A helical tryptophan, with leucines and lysines nearby, was the most distinctive residue of the site on the target, a response regulatory domain-containing protein from Candidatus Campbellbacteria. The binder was an antibody Fv.

Target sequence: MKKTILIIEDFAELLRLWKKLLSNEAFVLTAETLQQAEELFQRHKKEIDLIAVDGEVNGPVNNTVILIKKITEEFPSAKILAISGDDNNNKILINAGCGHSVTKPDTWKKIAELLA

Starting Fv: VH: QVQLLESGGKLVKPGGSLRLSCAASGFSLSGGALIWIRQAPGKGLEWISYINPGGDTIIYADSLMGRFTISRDNAKNSLYLQMNSLRTEDTAVYYCARGDDDDGDDYSGLDPYGHWGQGTLVTVSS VL: DIVMTQSPLSLPVTPGEPASISCRSSQSLVMSDGFLALEWYLQKPGQSPQLLIYLADIRFSGVPDRFSGSGSGTDFTLKISRVEAEDAGVYYCMQTFQGPHTFGGGTKVEIK

Here is the predicted structure of the unmutated complex.
């Protein structure tokens, strides 16, 4: 049975690439805004096996920290992958509740690894 | 079945002109960036021209020296290459190619050239 | 223009053995998001080029998993883990970092 993932990223072309690369391995939900991410999380949280979240979504760096903390509080067993290219930003996202981190070019491979 | 098909290649004398066409069937050209690439006999591949989906960004290889014009007609699902002042070194097989993403912008690398035609031979000889 | 240098120029390979092809760019191909703007093509005898790899390490749809790409900044490698007879042809790298896009000189793979 295919696992379900939620990818939160404001660059639509990159979401389309990642969805295409992962479609044989997972059912992929995508959010381009924090509002969409919240709506999809609340609707699908019982089904979601992995959440991948960029540290920056239509705003300043690490503006997804509040969302990550909310997900961690409501769904403490959630697997959360941080998408960030900077070690300091990765630490901030890990402290907020992400268990893993990755850079953008490696994101789809890390997702596939974590779903296995 | 998705296909790109080049046409118009033939024998032409130096100084002549020729128009190449590339027609798509089974899919739309309108969303993708389009390129022309050529290959002289026994030689490697040479990228020669690019046109973005909107038609407002056009790039040529410097080797063309302003002699070629790329254009697209999305209503006819076709790409064109107008070739003027032809020289013997323009002798090559000419290929057209299209990016795989229908909504691609100028964002290179994310929209690879996954669809290629079979090529059309242009011979420039006296 | 960005110069792409391939090696080797010719590569005879025994079926079932691995093959490795190098490509070097005259400048970095790292885009702003960290992606590598490099593609690999195969041109089989008498055929048009076909895309194998894009963004340096992503296999195009339908390409067998024996093909893999890797690289950094200016140095890129295409590997074939177990060469098959149908893999014969000329392999080209191409940079898509900036126009004009440029090809390497090609590597001819021959099956022995």
């Amino acid at each position: 049975m295919k696992k379900t993932i939620l990818i939160i990223e404001d660059f639509a072309e990159l979401l389309r690439l990642w969805k295409k690369l992962l479609s044989n391995e997972a059912f992929v939900l995508t959010a381009e805004t924090l509002q969409q991410a919240e709506e999809l999380f609340q609707r699908h949280k019982k089904e979601i096996d992995l959440i991948a979240v960029d540290g920056e979504v239509n705003g300043p760096v690490n503006n997804t920290v509040i969302l990550i903390k909310k997900i961690t509080e409501e769904f403490p067993s959630a697997k959360i992958l941080a998408i960030s290219g900077d070690d300091n930003n990765n630490k901030i996202l890990i402290n907020a509740g992400c268990g893993h981190s990755v850079t953008k070019p490696d994101t789809w491979k890390k997702i596939a690894e974590l779903l296995a | 079945q998705v296909q790109l098909l080049e046409s118009g290649g033939k024998l032409v004398k130096p100084g002549g002109s020729l128009r190449l066409s590339c027609a798509a069937s089974g899919f739309s050209l309108s969303g993708g960036a389009l390129i022309w690439i050529r290959q002289a006999p026994g030689k490697g591949l040479e990228w020669i021209s690019y046109i973005n989906p909107g038609g407002d960004t056009i790039i040529y290889a410097d080797s063309l020296m302003g002699r070629f014009t790329i254009s697209r007609d999305n209503a006819k699902n076709s790409l064109y290459l107008q070739m003027n002042s032809l020289r013997t070194e323009d002798t090559a097989v000419y290929y057209c190619a299209r990016g795989d993403d229908d909504d691609g912008d100028d964002y290179s690398g994310l929209d690879p050239y996954g669809h290629w035609g079979q090529g059309t031979l242009v011979t420039v000889s006296s | 223009d960005i110069v792409m240098t391939q090696s080797p120029l010719s590569l005879p390979v025994t079926p079932g053995e691995p093959a490795s092809i190098s490509c070097r760019s005259s400048q970095s191909l790292v885009m702003s998001d960290g992606f590598l703007a490099l593609e690999w093509y195969l041109q089989k005898p008498g055929q048009s080029p076909q895309l194998l790899i894009y963004l340096a390490d992503i296999r195009f749809s339908g390409v067998p998993d024996r093909f893999s790409g890797s690289g950094s900044g200016t140095d890129f490698t295409l590997k074939i883990s177990r060469v098959e007879a149908e893999d014969a042809g000329v392999y080209y790298c191409m940079q898509t970092f900036q126009g004009p896009h440029t090809f390497g000189g090609g590597t001819k793979v021959e099956i022995k």

Structures and outcomes were all computed rather than measured, with each effect on binding judged from a prediction model's rating of the interface. Binder residues are marked HC (heavy chain) or LC (light chain), and unmarked residues belong to the target. Numbering runs sequentially along each chain and follows no antibody scheme.

## Round 1: HC Y107H and LC L55P/I58V

In the starting design, HC Tyr107 of CDR-H3 rested against Phe11. In CDR-L2, LC Leu55 grazed Leu17, and LC Ile58 lay against Leu21 and Trp108. The variant was predicted to bind far worse, and the starting design remained the current lead. No reliable complex emerged. Proline may have distorted CDR-L2 while valine offered less nonpolar surface, but neither change was tested alone.

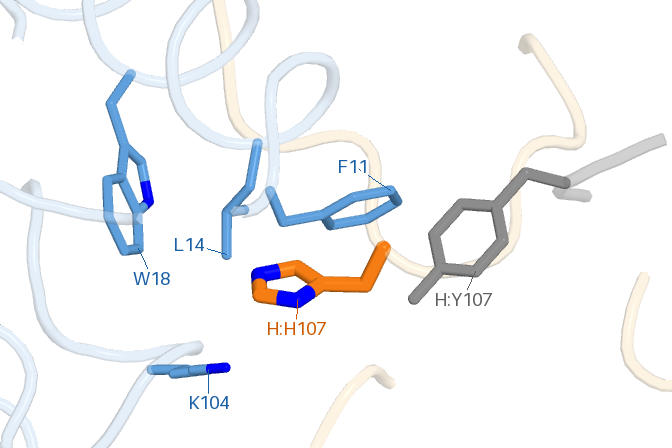
HC Y107H is overlaid on the earlier pose near Phe11, Leu14, Trp18 and Lys104, with the old side chain gray, the new one orange and target residues blue. The close-ups each come from a single predicted structure, whose polar contacts are dashed; the text follows the consensus of the predictions, so the two can differ.

## Round 2: HC L29I/D103Y/Y107F

HC Leu29 in CDR-H1 had no lasting contact, while in CDR-H3 HC Asp103 brushed Glu13 and HC Tyr107 met Phe11. The changes were expected to enhance affinity, and all three entered the current lead.

HC Tyr103 lay against Arg16 and formed a backbone hydrogen bond with it, whereas HC Ile29 and HC Phe107 held no steady contact. Salt bridges appeared from HC Asp100 to Lys20 and from HC Asp101 to Arg16, and LC Asp57 no longer sat close to the target's Asp106. Removing one carboxylate near Glu13 may have let this very acidic loop settle against the basic residues.

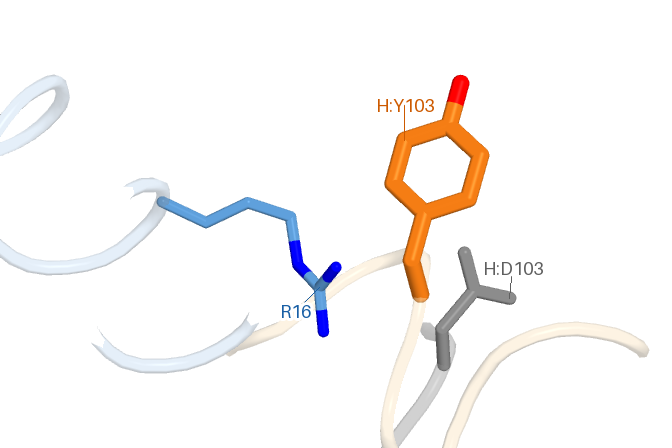
HC D103Y is shown with Arg16.

## Round 3: HC D100Q/L110Y and LC D57N

HC Asp100 and LC Asp57 had formed salt bridges with Lys20 and Lys109, respectively, and HC Leu110 of CDR-H3 had covered Phe11 and Glu13. This variant was expected to be a weaker binder and was dropped.

Both new amides only skimmed their lysines. HC Tyr110 met Phe11 and Leu14, and LC Phe35 gained Leu17, but Arg16 lost its salt bridge to HC Asp101 and its hydrogen bond to HC Tyr103. The added nonpolar contact apparently did not repay the lost charge pairing.

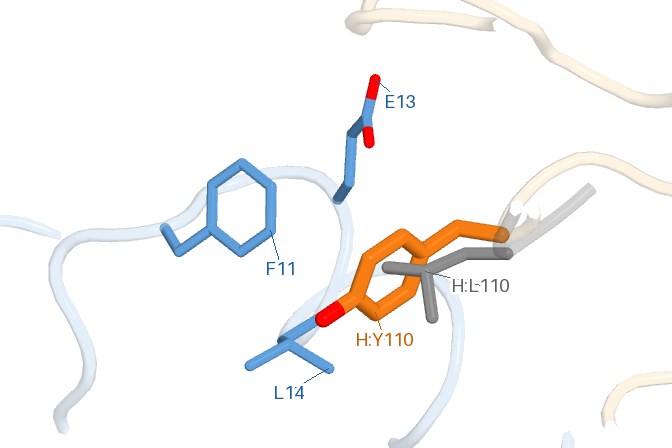
HC L110Y is shown with Phe11, Glu13 and Leu14.

## Round 4: HC D101N/S108M/L110I

Within CDR-H3, HC Asp101 had paired with Arg16 while lying near the like-charged Glu13. HC Ser108 had hydrogen-bonded to Glu13, and HC Leu110 had leaned on Phe11 and Glu13. The set was expected to hurt binding severely, and the Fv could not be placed with confidence. Asparagine lacks the charge and methionine the hydroxyl, so weakened polar anchoring was a plausible cause.

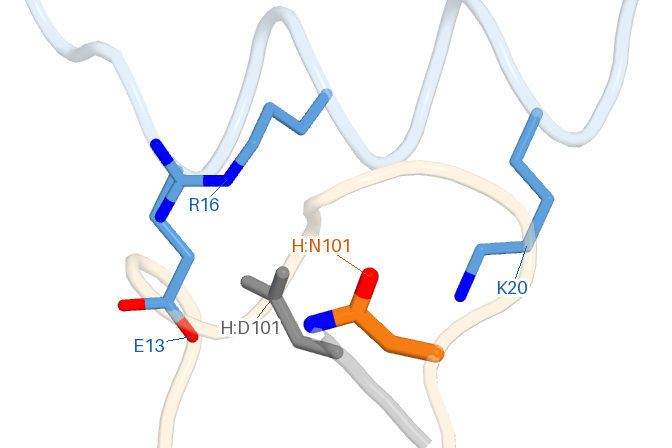
HC D101N is overlaid on the earlier pose beside Glu13, Arg16 and Lys20.

## Round 5: HC D100Y/D105I/S108P

HC Asp100 had bridged to Lys20, HC Asp105 had sat near the negative charge of Glu13, and HC Ser108 had bonded to that same glutamate. The result was far inferior by the score, with no dependable pose. Any relief of repulsion may have been outweighed by the loss of polar partners or by proline's restriction of the loop backbone.

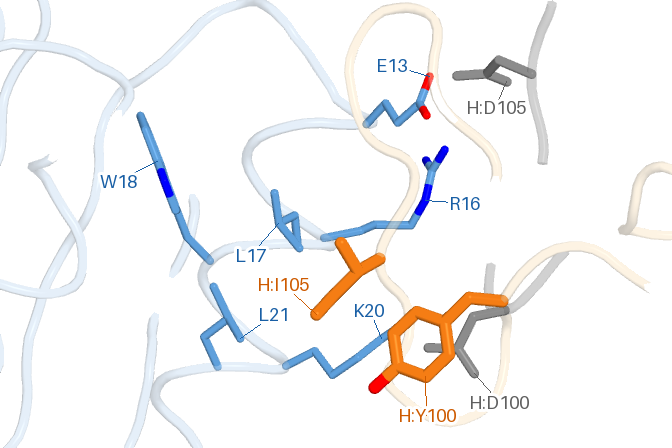
HC D105I/D100Y is overlaid on the earlier pose with Glu13, Arg16, Leu17, Trp18, Lys20 and Leu21.

## Round 6: HC G32Y/G54S/D102E

HC Gly32 in CDR-H1, HC Gly54 in CDR-H2 and HC Asp102 in CDR-H3 had all lacked a stable target contact. The variant was expected to be a stronger binder and became the current lead, carrying all three changes forward.

HC Glu102 took over the backbone hydrogen bond to Arg16 from HC Tyr103, while HC Tyr32 and HC Ser54 did not engage the target. This exchange hardly explained the gain. Replacing two flexible glycines might have steadied the loops, although no variant isolated that effect.

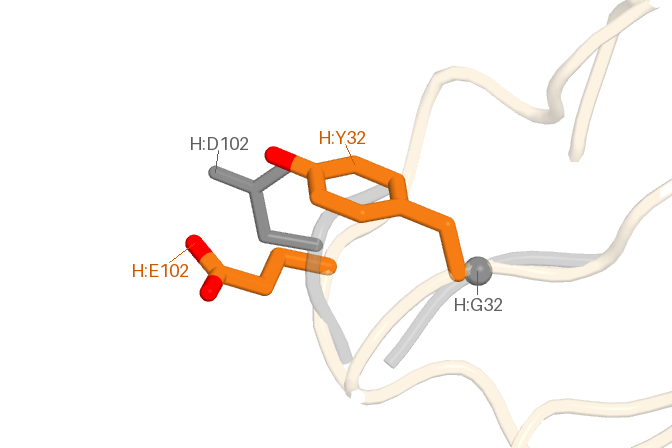
HC D102E/G32Y is shown with no target residue near enough to draw.

## Round 7: HC S28T/E102D and LC V30L

HC Glu102 had supplied the backbone hydrogen bond to Arg16, whereas HC Ser28 in CDR-H1 and LC Val30 in CDR-L1 had no regular partners. The changes were expected to reduce affinity sharply, and no trustworthy pose resulted. Contacts did not account for so large a fall, since earlier leads had accommodated HC Asp102.

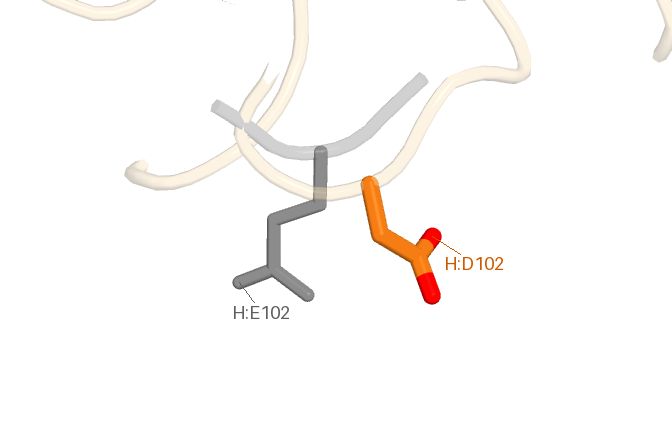
HC E102D is shown with no target residue within drawing range.

## Round 8: HC G104S/L110Y and LC G34F

HC Gly104 had lightly touched Arg16, LC Gly34 in CDR-L1 had just reached Pro105, and HC Leu110 had rested on Phe11 and Glu13. The variant was predicted to bind much worse, and its placement was uncertain. Every change added bulk at the interface, so crowding or the loss of backbone shapes open to glycine could have contributed.

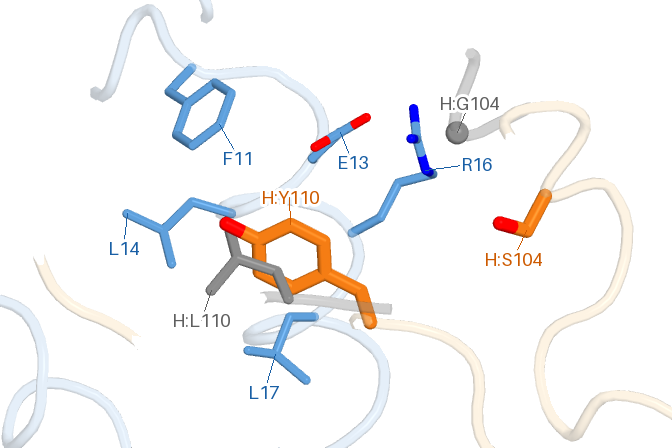
HC L110Y/G104S is shown with Phe11, Glu13, Leu14, Arg16 and Leu17.

## Round 9: HC Y103R/G104V and LC D57H

In the current lead, HC Tyr103 and HC Gly104 made only glancing contact with Arg16, and LC Asp57 paired with Lys109. This design was expected to be a far weaker binder and yielded no convincing complex. Placing a positive charge near Arg16 while removing the acid opposite Lys109 probably suited this basic surface poorly, and valine may have strained the loop.

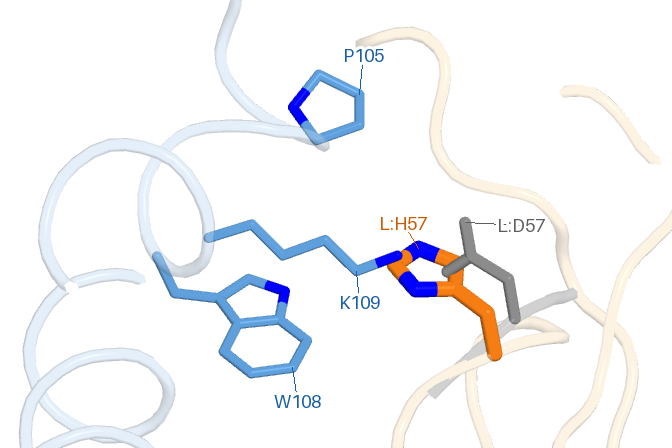
LC D57H is shown with Pro105, Trp108 and Lys109.

## Round 10: HC D101H/Y103D/S108G

HC Asp101 had formed a salt bridge with Arg16, HC Tyr103 had grazed that arginine, and HC Ser108 had hydrogen-bonded to Glu13. By the score, the variant was greatly inferior to the current lead.

HC His101 bonded to Glu13 and lay against Arg16, but without a salt bridge. HC Asp103 scarcely reached Glu13, HC Gly108 had no steady contact, and HC Asp100 lost the backbone hydrogen bond to Lys20 that it made in the current lead. The histidine's contacts seemed a poor substitute for that wider polar network.

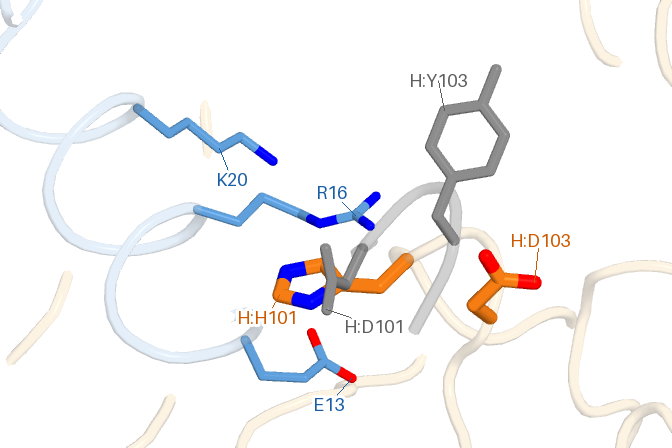
HC D101H/Y103D is shown with Glu13, Arg16 and Lys20.

## Round 11: HC D100Y/L110D and LC Y54W

HC Asp100 had held Lys20 through both a salt bridge and a backbone hydrogen bond. HC Leu110 had contacted Phe11 and Glu13, and the framework residue LC Tyr54 had covered Leu17. The combination was expected to reduce affinity greatly, and the binding mode was unresolved. A carboxylate beside Phe11 and Glu13 was a likely mismatch, and the two larger aromatic side chains may have fitted badly.

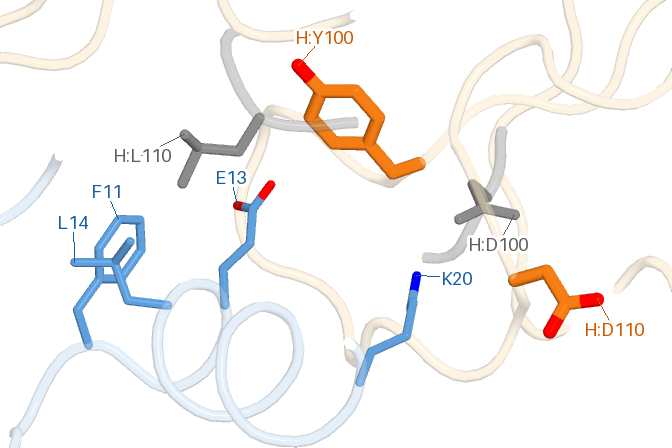
HC L110D/D100Y is overlaid on the earlier pose with Phe11, Glu13, Leu14 and Lys20.

## Round 12: HC D106E/L110V and LC D33E

HC Asp106 had lain near the like charge of Glu13, HC Leu110 against Phe11 and Glu13, and LC Asp33 of CDR-L1 against Lys104. The variant was predicted to bind about as well as the current lead, which was retained.

LC Glu33 added a salt bridge to Lys104, HC Val110 kept Glu13 but lost Phe11, and HC Glu106 stayed close to Glu13. The new charge pair and the reduced hydrophobic contact may have cancelled out.

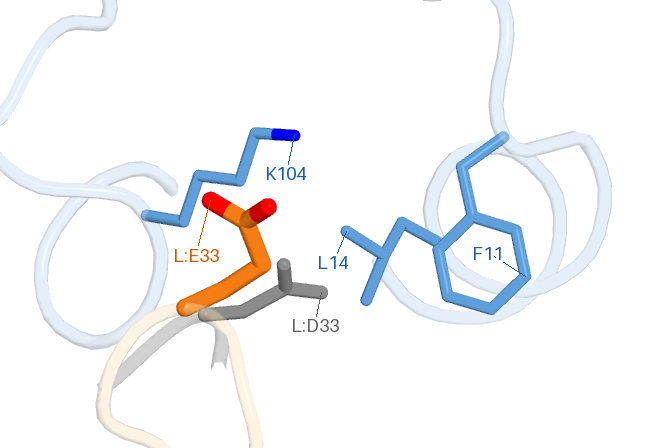
LC D33E is shown with Phe11, Leu14 and Lys104.

## Round 13: HC Y32G/E102D and LC D57S

HC Tyr32 had no persistent contact, HC Glu102 had made its backbone bond to Arg16, and LC Asp57 had bridged to Lys109. These changes were expected to hurt binding greatly and gave no credible pose. Both HC changes restored residues present in earlier leads, which cast some suspicion on the lost acid opposite Lys109, though the reversions may also have contributed.

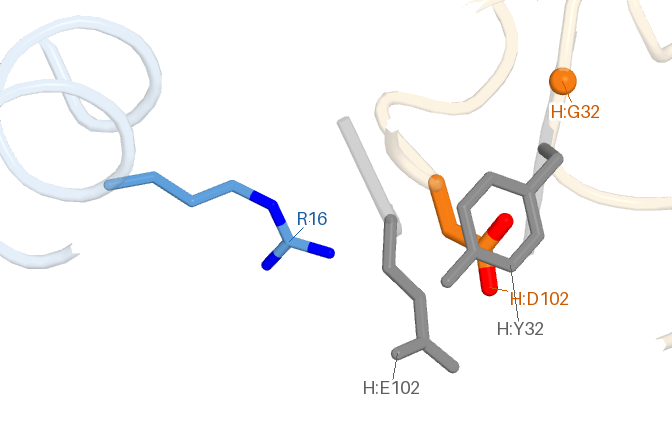
HC E102D/Y32G is shown with Arg16.

## Round 14: HC D56N/T57I/D100E

HC Asp56 and HC Thr57 in CDR-H2 had not engaged the target steadily, while HC Asp100 had held Lys20 by a salt bridge and a backbone hydrogen bond. Affinity was expected to stay about level, and the changes were not kept.

HC Glu100 preserved the hydrogen bond without the salt bridge, and the CDR-H2 residues gained no partners. This suggested that the Lys20 salt bridge was dispensable, at least while an acid and the backbone bond remained.

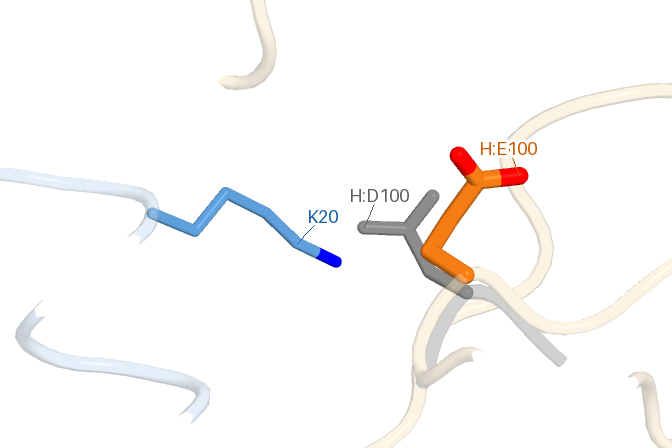
HC D100E is shown with Lys20.

## Round 15: HC S108H and LC D33M/I58W

HC Ser108 had bonded to Glu13, LC Asp33 had leaned on Lys104, and LC Ile58 had fitted against Leu21 and Trp108. The variant was expected to be a much weaker binder, and no reliable arrangement was found. All three replacements were larger, and tryptophan in particular may have overfilled the space beside Trp108.

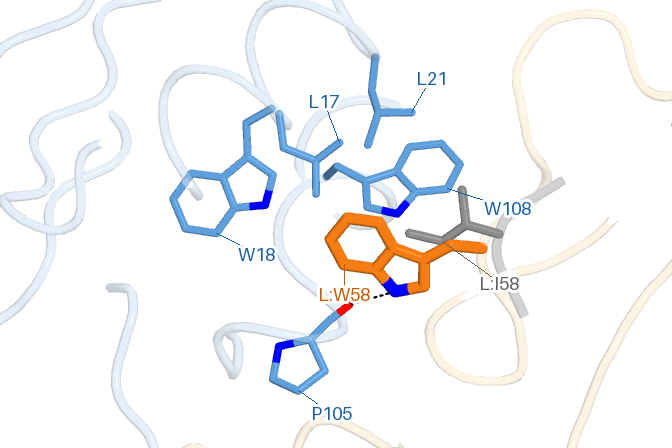
LC I58W is shown with Leu17, Trp18, Leu21, Pro105 and Trp108.

## Round 16: HC L110Y and LC F35G/I58L

LC Phe35 in CDR-L1 had spanned Leu14, Lys104 and Pro105. HC Leu110 had met Phe11 and Glu13, and LC Ile58 had met Leu21 and Trp108. The design was predicted to bind far worse and had no well-defined pose. Glycine removed a ring that linked two target helices, a likely cost that could not be separated from the other changes.

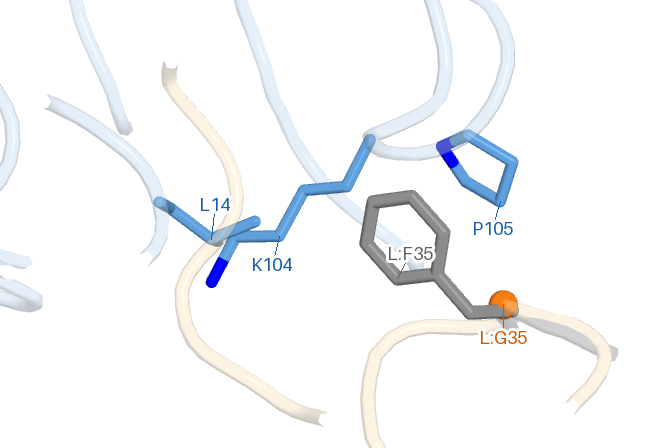
LC F35G is overlaid on the earlier pose with Leu14, Lys104 and Pro105.

## The resulting design

The best design came from round 6 and carried HC L29I/G32Y/G54S/D102E/D103Y/Y107F with an unchanged LC. It was predicted to bind far better than the starting Fv, with moderate confidence in the modelled interface.

Final Fv: VH: QVQLLESGGKLVKPGGSLRLSCAASGFSISGYALIWIRQAPGKGLEWISYINPSGDTIIYADSLMGRFTISRDNAKNSLYLQMNSLRTEDTAVYYCARGDDEYGDDFSGLDPYGHWGQGTLVTVSS VL: DIVMTQSPLSLPVTPGEPASISCRSSQSLVMSDGFLALEWYLQKPGQSPQLLIYLADIRFSGVPDRFSGSGSGTDFTLKISRVEAEDAGVYYCMQTFQGPHTFGGGTKVEIK

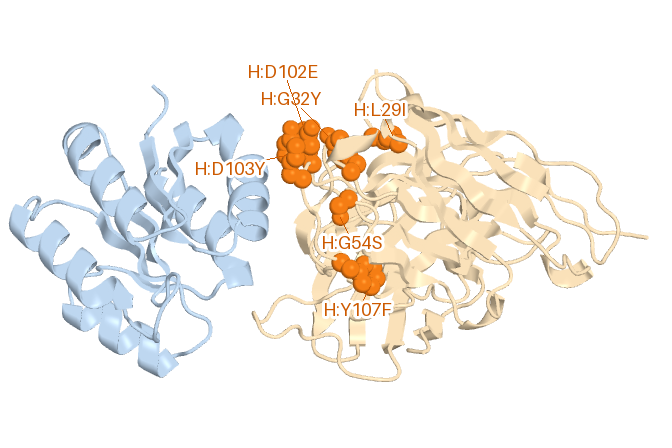
The whole final complex is shown with the target pale blue, the binder pale orange and side chains that differ from the start as orange spheres.

## What the predictions favored

Because changes always came in groups, preferences at single positions remained inferences. Along Glu13, Arg16 and Lys20, the predictions favored a polar CDR-H3. It offered an acid at HC 100 facing Lys20, HC Asp101 paired with Arg16, a backbone bond from HC Glu102 to that arginine, and the small hydroxyl side chain of HC Ser108 facing Glu13. On the other helix, they favored LC Asp57 opposite Lys109 and accepted either acid at LC 33 beside Lys104.

The nonpolar contacts came from aromatic rings at LC Phe35, on Leu14 and Pro105, and LC Tyr54, on Leu17. Medium-sized aliphatic side chains completed the interface, with LC Ile58 against Leu21 and Trp108 and HC Leu110 against Phe11, although valine was tolerated at HC 110 in one combination. The predictions disfavored combinations that neutralized the acids facing arginine and lysine, put proline into contacting loops, enlarged interface glycines, removed the ring at LC 35, or placed bulky aromatic or charged side chains at the aliphatic positions.